Client: The target is a DUF3293 domain-containing protein from an Opitutae bacterium: MTLSPSPSRRGAFFFYADALAKTSMNPAYFETVFLVDPKFVGHPPERFAVITAHNPKDQLLDENENRRLLEKLEESLLDSDKSFFPVTGSSPDGTHKEAGFGISCTLREALCIGMGFNQNAIYWIERENLQVIECSSGKAQDLGSWKDRLRT

The starting nanobody is: QVQLVESGGGLVQAGGSLTLSCVASGRTSSIRRMGWFRQAPGKEREFVAAINWSDGNTNYADSVKGRFTISRDDAKNTVYLQMNSLKPEETAVYYCAANDRRLYSTSTEDYDYWGQGTQVTVSS

Predicted structure:
Amino acid sequence: MTLSPSPSRRGAFFFYADALAKTSMNPAYFETVFLVDPKFVGHPPERFAVITAHNPKDQLLDENENRRLLEKLEESLLDSDKSFFPVTGSSPDGTHKEAGFGISCTLREALCIGMGFNQNAIYWIERENLQVIECSSGKAQDLGSWKDRLRT
Amino acid sequence: QVQLVESGGGLVQAGGSLTLSCVASGRTSSIRRMGWFRQAPGKEREFVAAINWSDGNTNYADSVKGRFTISRDDAKNTVYLQMNSLKPEETAVYYCAANDRRLYSTSTEDYDYWGQGTQVTVSS
């Protein structure tokens, strides 16, 4: 599943489509892998979020607009004295990528940051446990281990 | 400038414990992160543990997780490393390090200030 929206196949899945309609998150959020420079990968903070400023509300913007939004996110992190490292969220096939940061913070701070940059979801990692969390509701989906999604 | 002074090193038997201390002096208000690295004979200096000054969040090398604990005392500008269940391969010079940057990293080049080191020797 790419990060681009794709309709599920119709037919025998009508019952499952109703169950999935209870979530407001783009299905691509559940397949994301994380690209991180090797110098940051071995020993992450015990609690951190992965947040991008790209494509607010899941609406694709051009590269220049996304770069400017990412720069604003970085400035906000510096102004609020947060520790962070570069992380790029990627579709598994590599065709869609969103640059962002791993941010040492509390979950409440992570949700505030995500909402402040009009993100529908953020990722939350606590002691290797990875979740995707919808910013508006705080509803979380467990995605397993951070290390299993990590690519160097 | 920031100066870092380690103490608490020494000789201990395998399975034993030690507490290292690192006191920062000088322009300590600029410190954002403090931690510990170690260098065994003939090896590169490697990350052990660090703590962020602003939120107290910690990180550890996998080889020490569960046995070592890093902590801080803000009032004394001091960082402690409690080392339990020590192994002979942890014999090394332990260095205190600090940086004034918010970029999270476990690489030596991202730390601006270093102590002179304290020897820890774990006998079998």

Consultant: None of these binders has been made or assayed, so all structures and binding outcomes are computed predictions.

Client: What does the binder swap N59R do?

Consultant: N59, in CDR2, hydrogen-bonds to the backbone of target H43. With arginine, predicted binding is reduced, and no reliable pose emerges. The longer side chain may overshoot that backbone contact. The starting sequence remains the working design.

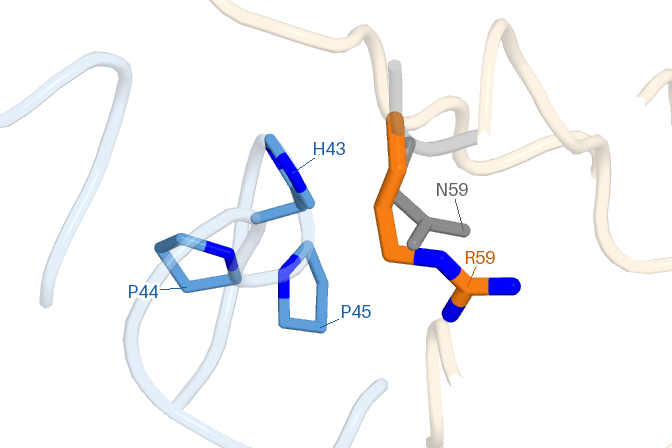
N59R is shown with target H43, P44 and P45, with the old side chain gray, the new one orange and target residues blue. These views use one predicted model apiece and draw its polar contacts as dashes; a bond that most other predictions lack is treated as absent in the text.

Client: How about D55F?

Consultant: D55, also in CDR2, hydrogen-bonds to target S104. The variant is a poorer predicted binder and is set aside. Its placement is uncertain, but phenylalanine cannot make that bond, which may explain the loss.

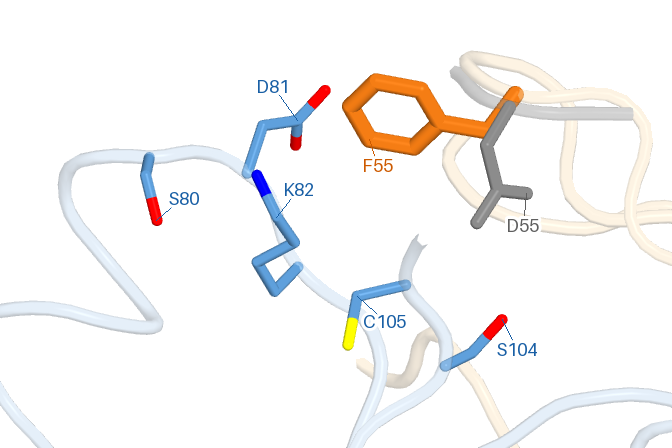
D55F is overlaid on the earlier design's pose, near target D81, K82 and S104.

Client: And N57G/S107N?

Consultant: N57 in CDR2 hydrogen-bonds to the target's S104 and R47 backbone, while S107 in CDR3 grazes target K39. Predicted binding is reduced, with no dependable pose. Glycine removes a bonding side chain and may loosen the loop, though either swap could be responsible.

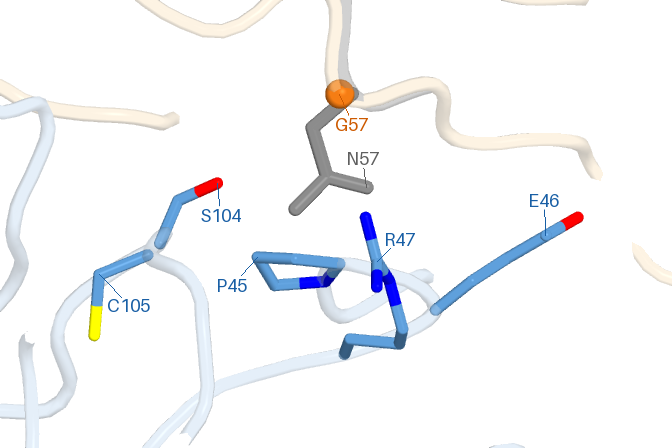
N57G appears beside target E46, R47 and S104.

Client: What happens with N52H?

Consultant: N52 is another CDR2 residue that hydrogen-bonds to target S104. Predicted binding is improved, and this becomes the working design. H52 only brushes target S83, and binder K65 now lies near the like-charged target K147. These contacts do not explain the gain.

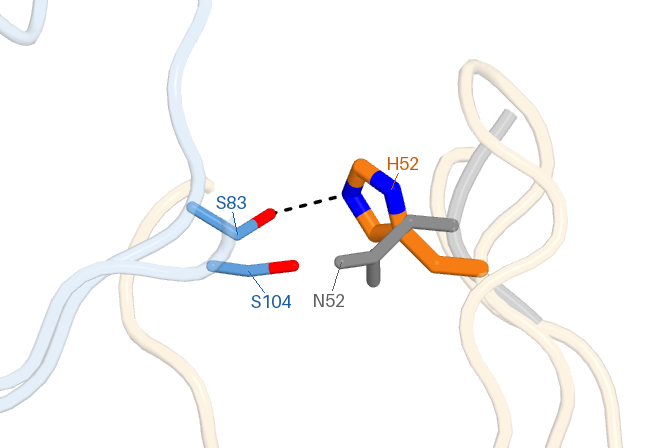
N52H is drawn with target S83 and S104.

Client: What comes of Y104R/T106E?

Consultant: Both are in CDR3. Binder Y104 rests against target P44, P45, F84 and F85, hydrogen-bonds to the H43 backbone, and pairs its own backbone with that of F84. T106 leans on target H43. This is a far poorer predicted binder, with no settled pose. Two charges probably suit this largely nonpolar patch badly.

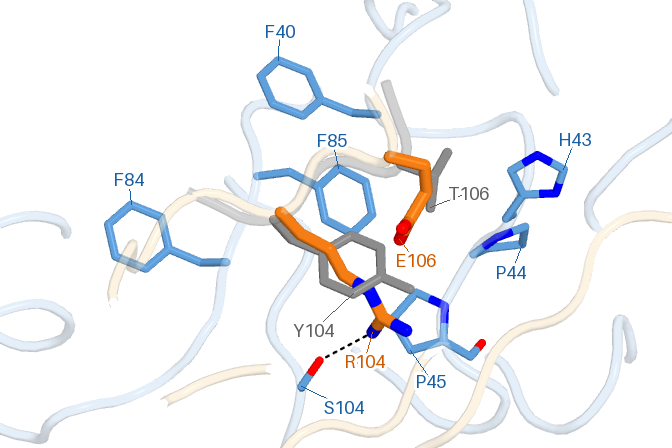
Y104R/T106E is shown among target H43, P44, P45, F84 and F85.

Client: How does N57R/R102E/Y104D fare?

Consultant: Binder N57 bonds to the target's S104 and the E46 and R47 backbones, and binder Y104 covers the proline and phenylalanine patch. R102, in CDR3, forms a salt bridge with target D81 and hydrogen bonds with the L78 and F84 backbones. Predicted binding is greatly reduced, and the pose is unreliable. Glutamate may repel target D81, and aspartate would be costly to bury, but the three effects cannot be separated.

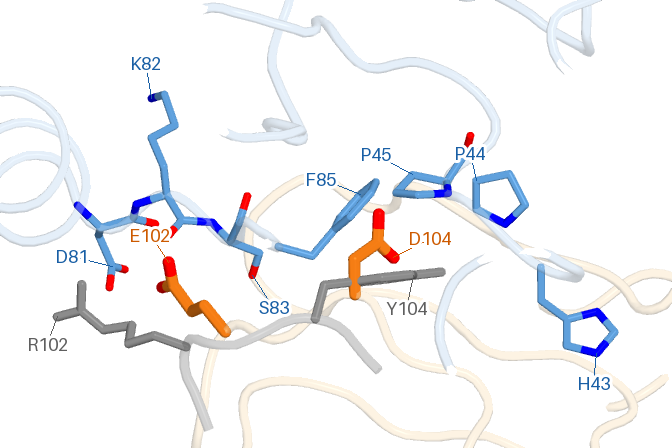
Y104D and R102E are overlaid on the earlier design's pose, with target P44, P45, D81 and F85.

Client: What about R33K/R102Y?

Consultant: R33 in CDR1 hydrogen-bonds to target S83, and R102 holds target L78, D81 and F84. The result is a much poorer predicted binder that cannot be placed with confidence. Tyrosine cannot keep the salt bridge, and the shorter lysine may miss the serine; either could matter.

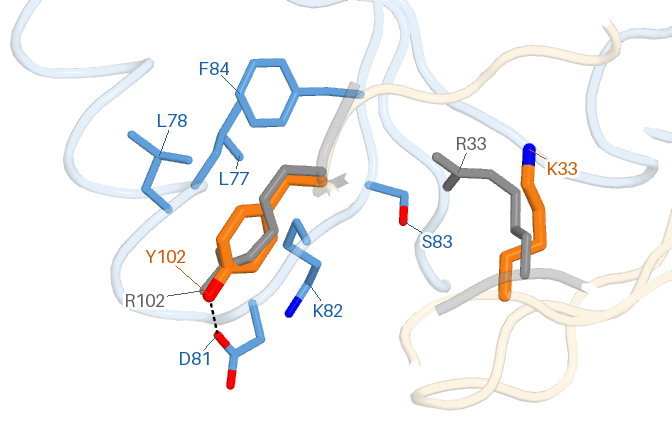
R33K/R102Y appears with target L78, D81, S83 and F84.

Client: And Y104P/D110G?

Consultant: Binder Y104 sits on the nonpolar patch, while D110 in CDR3 forms a salt bridge with target K39. Predicted binding is sharply reduced, leaving no trustworthy pose. Proline lacks the backbone NH that could pair with target F84, and glycine gives up the charge, so both are plausible causes.

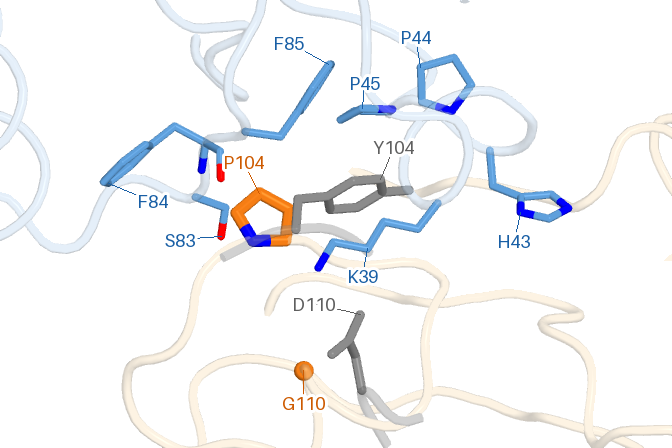
Y104P/D110G is drawn with target K39, H43, P45, F84 and F85.

Client: What does T58Q/L103M do?

Consultant: T58 in CDR2 pairs backbone to backbone with target E46, and L103 in CDR3 touches target F40. This is a better predicted binder, so both swaps join N52H in the working design. Q58 keeps the backbone bond, while M103 reaches target F40, F84, F85 and P86. The broader packing may help, though no variant isolates it.

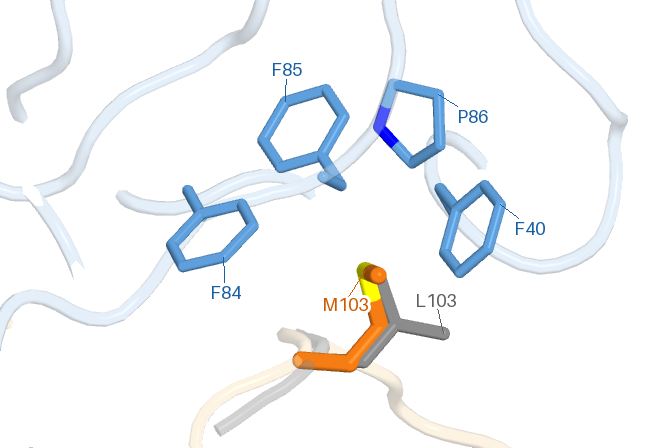
L103M is shown against target F40, F84, F85 and P86.

Client: How about T106H?

Consultant: T106 lies against target H43. Histidine reduces predicted binding and is not kept. It still touches H43, but binder Y104 trades its bond to the target's H43 backbone and its P44 contact for target S83 and S104. The larger ring seems to disturb the neighboring packing.

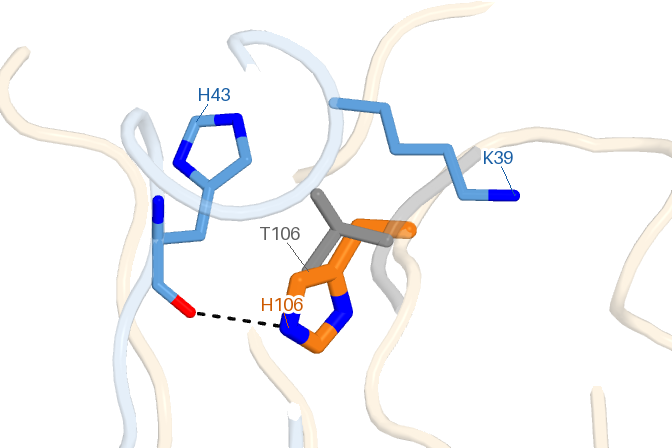
T106H appears beside target K39 and H43.

Client: And T106Q/S107G?

Consultant: T106 again starts on target H43, with S107 just reaching target K39. The pair makes a poorer predicted binder. Q106 touches target H43 and bonds to its backbone, but G107 has no lasting contact, and binder H52 loses its packing against target S83. The added bond may not repay those losses or a more flexible loop.

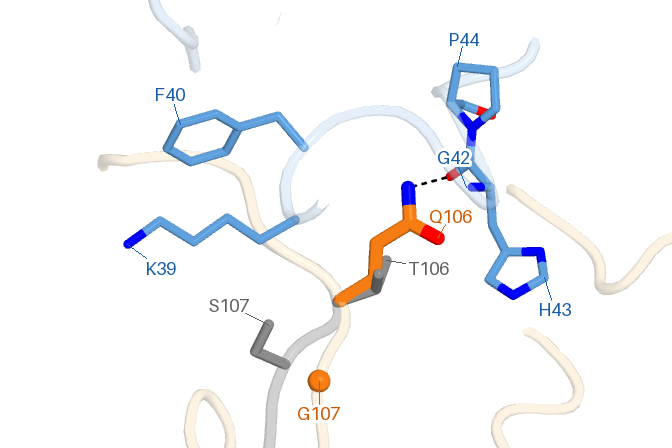
T106Q/S107G is drawn with target K39, F40 and H43.

Client: What happens with D55L/T106K?

Consultant: D55 bonds to target S104, and T106 contacts target H43. Predicted binding is heavily reduced, with no convincing pose. Leucine, like phenylalanine earlier, cannot supply the hydrogen bond, and lysine might be repelled by target K39.

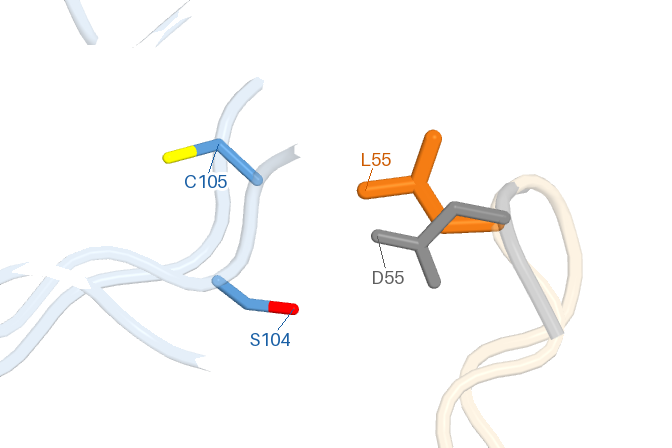
D55L is overlaid on the earlier design's pose, beside target S104 and C105.

Client: How does H52L/T106P fare?

Consultant: In the working design, H52 touches and hydrogen-bonds to target S83, while T106 meets only target H43. Predicted binding is improved, and both swaps carry forward. L52 still touches S83, and P106 spans target K39, F40 and H43. Binder Y104 gains a contact with target F40 as M103 loses one. Proline may add compact packing and stiffen CDR3, although the leucine could also contribute.

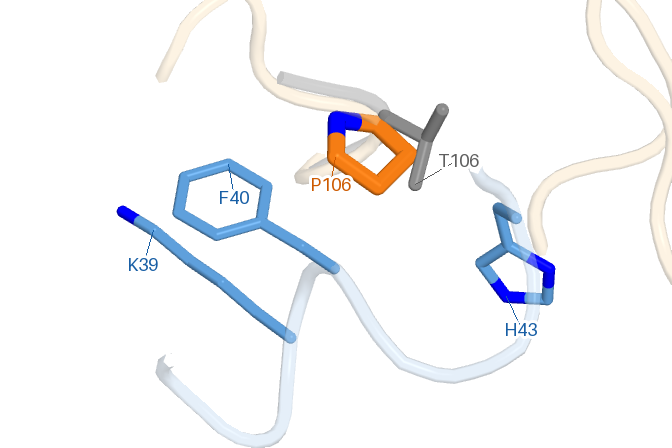
T106P is shown with target K39, F40 and H43.

Client: What about L52H/M103L/Y104I?

Consultant: L52 touches target S83, and M103 touches target F84 and F85. Y104 contacts target F40, H43, P45 and F85 and bonds to the H43 and F84 backbones. The variant is a better predicted binder and becomes the working design. H52 now bonds to target S104, and L103 meets target F40 and F85. I104 nestles among target P45, S83, F84 and F85, keeping the backbone pairing. Binder N59 and S105 also pick up target P45 and F40, respectively. The tyrosine's bond to H43 thus looks dispensable here, but the gain belongs to the three swaps together.

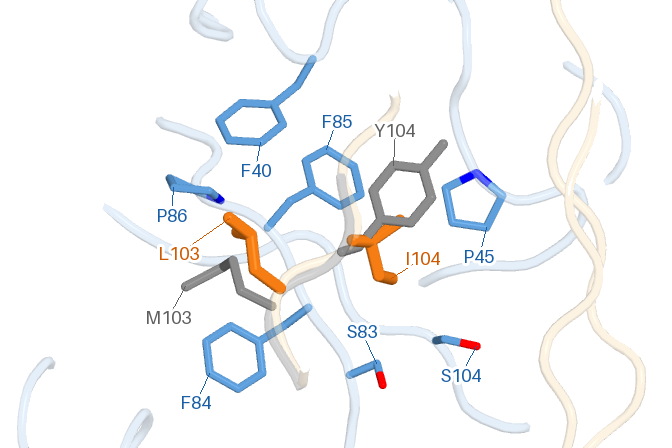
Y104I and M103L appear among target F40, P45, S83, F84 and F85.

Client: And I104F/P106T/S107Y?

Consultant: I104 covers target P45 and S83 through F85, P106 spans target K39, F40 and H43, and S107 touches K39. Predicted binding is greatly reduced. F104 keeps the backbone pairing and meets target H43, P44, P45 and F85. Y107 stays on target K39, but T106 reaches only H43. Binder D62, L103 and S105 lose target G42, F85 and F40, respectively. The loop probably seats less snugly, with no single swap clearly to blame.

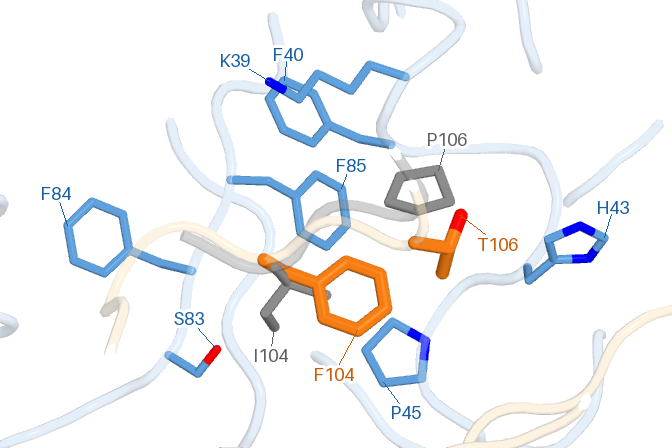
I104F and P106T are drawn with target K39, F40, H43, P45 and F85.

Client: What does R101H/L103V do?

Consultant: R101 in CDR3 skims target S83, and L103 lies against target F40 and F85. This is a far poorer predicted binder, without a reliable pose. Valine may be too short to reach the rings that leucine and methionine contact, though losing the arginine could matter too.

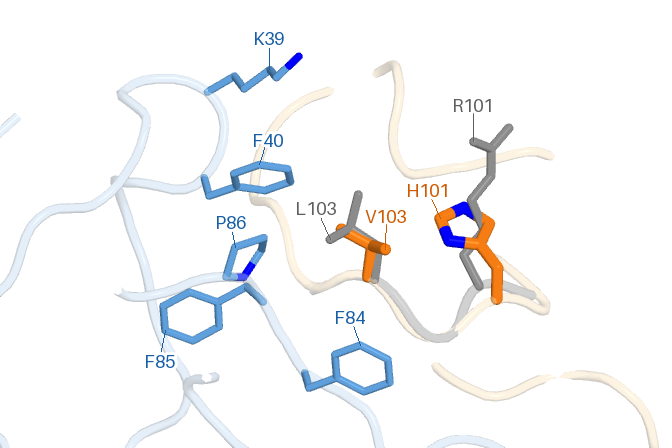
R101H/L103V is shown with target F40, F84 and F85.

Client: How about N57S?

Consultant: Binder N57 hydrogen-bonds to the target's S104 and to its E46 and R47 backbones. With this one swap, predicted binding is strongly reduced, and the pose becomes uncertain. Serine is polar but probably cannot bridge those partners as an amide does, which also fits the loss in the variant with glycine here.

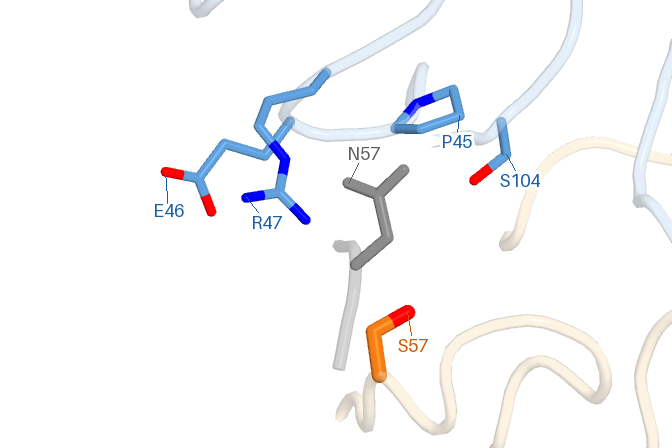
N57S appears beside target E46, R47 and S104.

Client: Which design comes out best overall?

Consultant: The working design, carrying N52H/T58Q/Y104I/T106P, is a far better predicted binder than the start, and its interface is modelled with confidence.

Its sequence is: QVQLVESGGGLVQAGGSLTLSCVASGRTSSIRRMGWFRQAPGKEREFVAAIHWSDGNQNYADSVKGRFTISRDDAKNTVYLQMNSLKPEETAVYYCAANDRRLISPSTEDYDYWGQGTQVTVSS

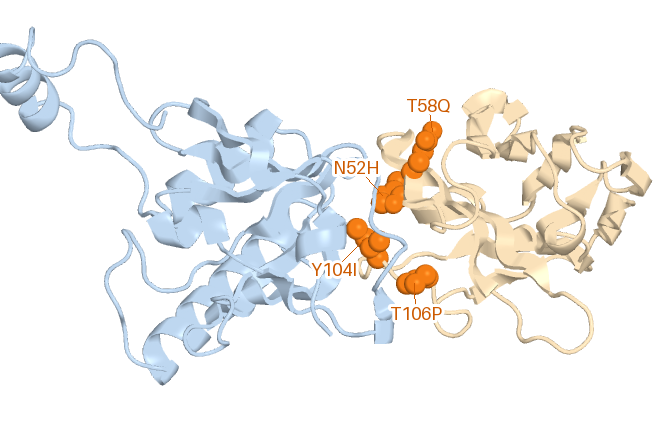
The whole final complex shows the target in pale blue and the binder in pale orange, with side chains that differ from the start as orange spheres.

Client: So what does this target want from a binder?

Consultant: The predictions favor a nonpolar stretch of CDR3 over target F40, H43, P45, F84 and F85. That means leucine or methionine at binder position 103, a hydrophobic residue such as isoleucine at 104 that preserves the backbone pairing with target F84, and a compact proline at 106. These preferences come mostly from combined swaps.

In CDR2, they favor short hydrogen-bonding side chains: N57 above all, with D55 facing target S104 and N59 facing the target's H43 backbone. Position 52 is more tolerant, and 58 binds through its backbone. Around this core, binder R32 and R102 pair with target D81, D110 with target K39, and framework D62 and K65 with target K147 and E128, although no variant isolates those salt bridges.

The predictions argue against charge or proline at binder position 104, larger polar or charged residues at 106, hydrophobic ones at 55 and arginine at 59. They also disfavor variants that shorten N57 or L103, or that give up the arginine at 102.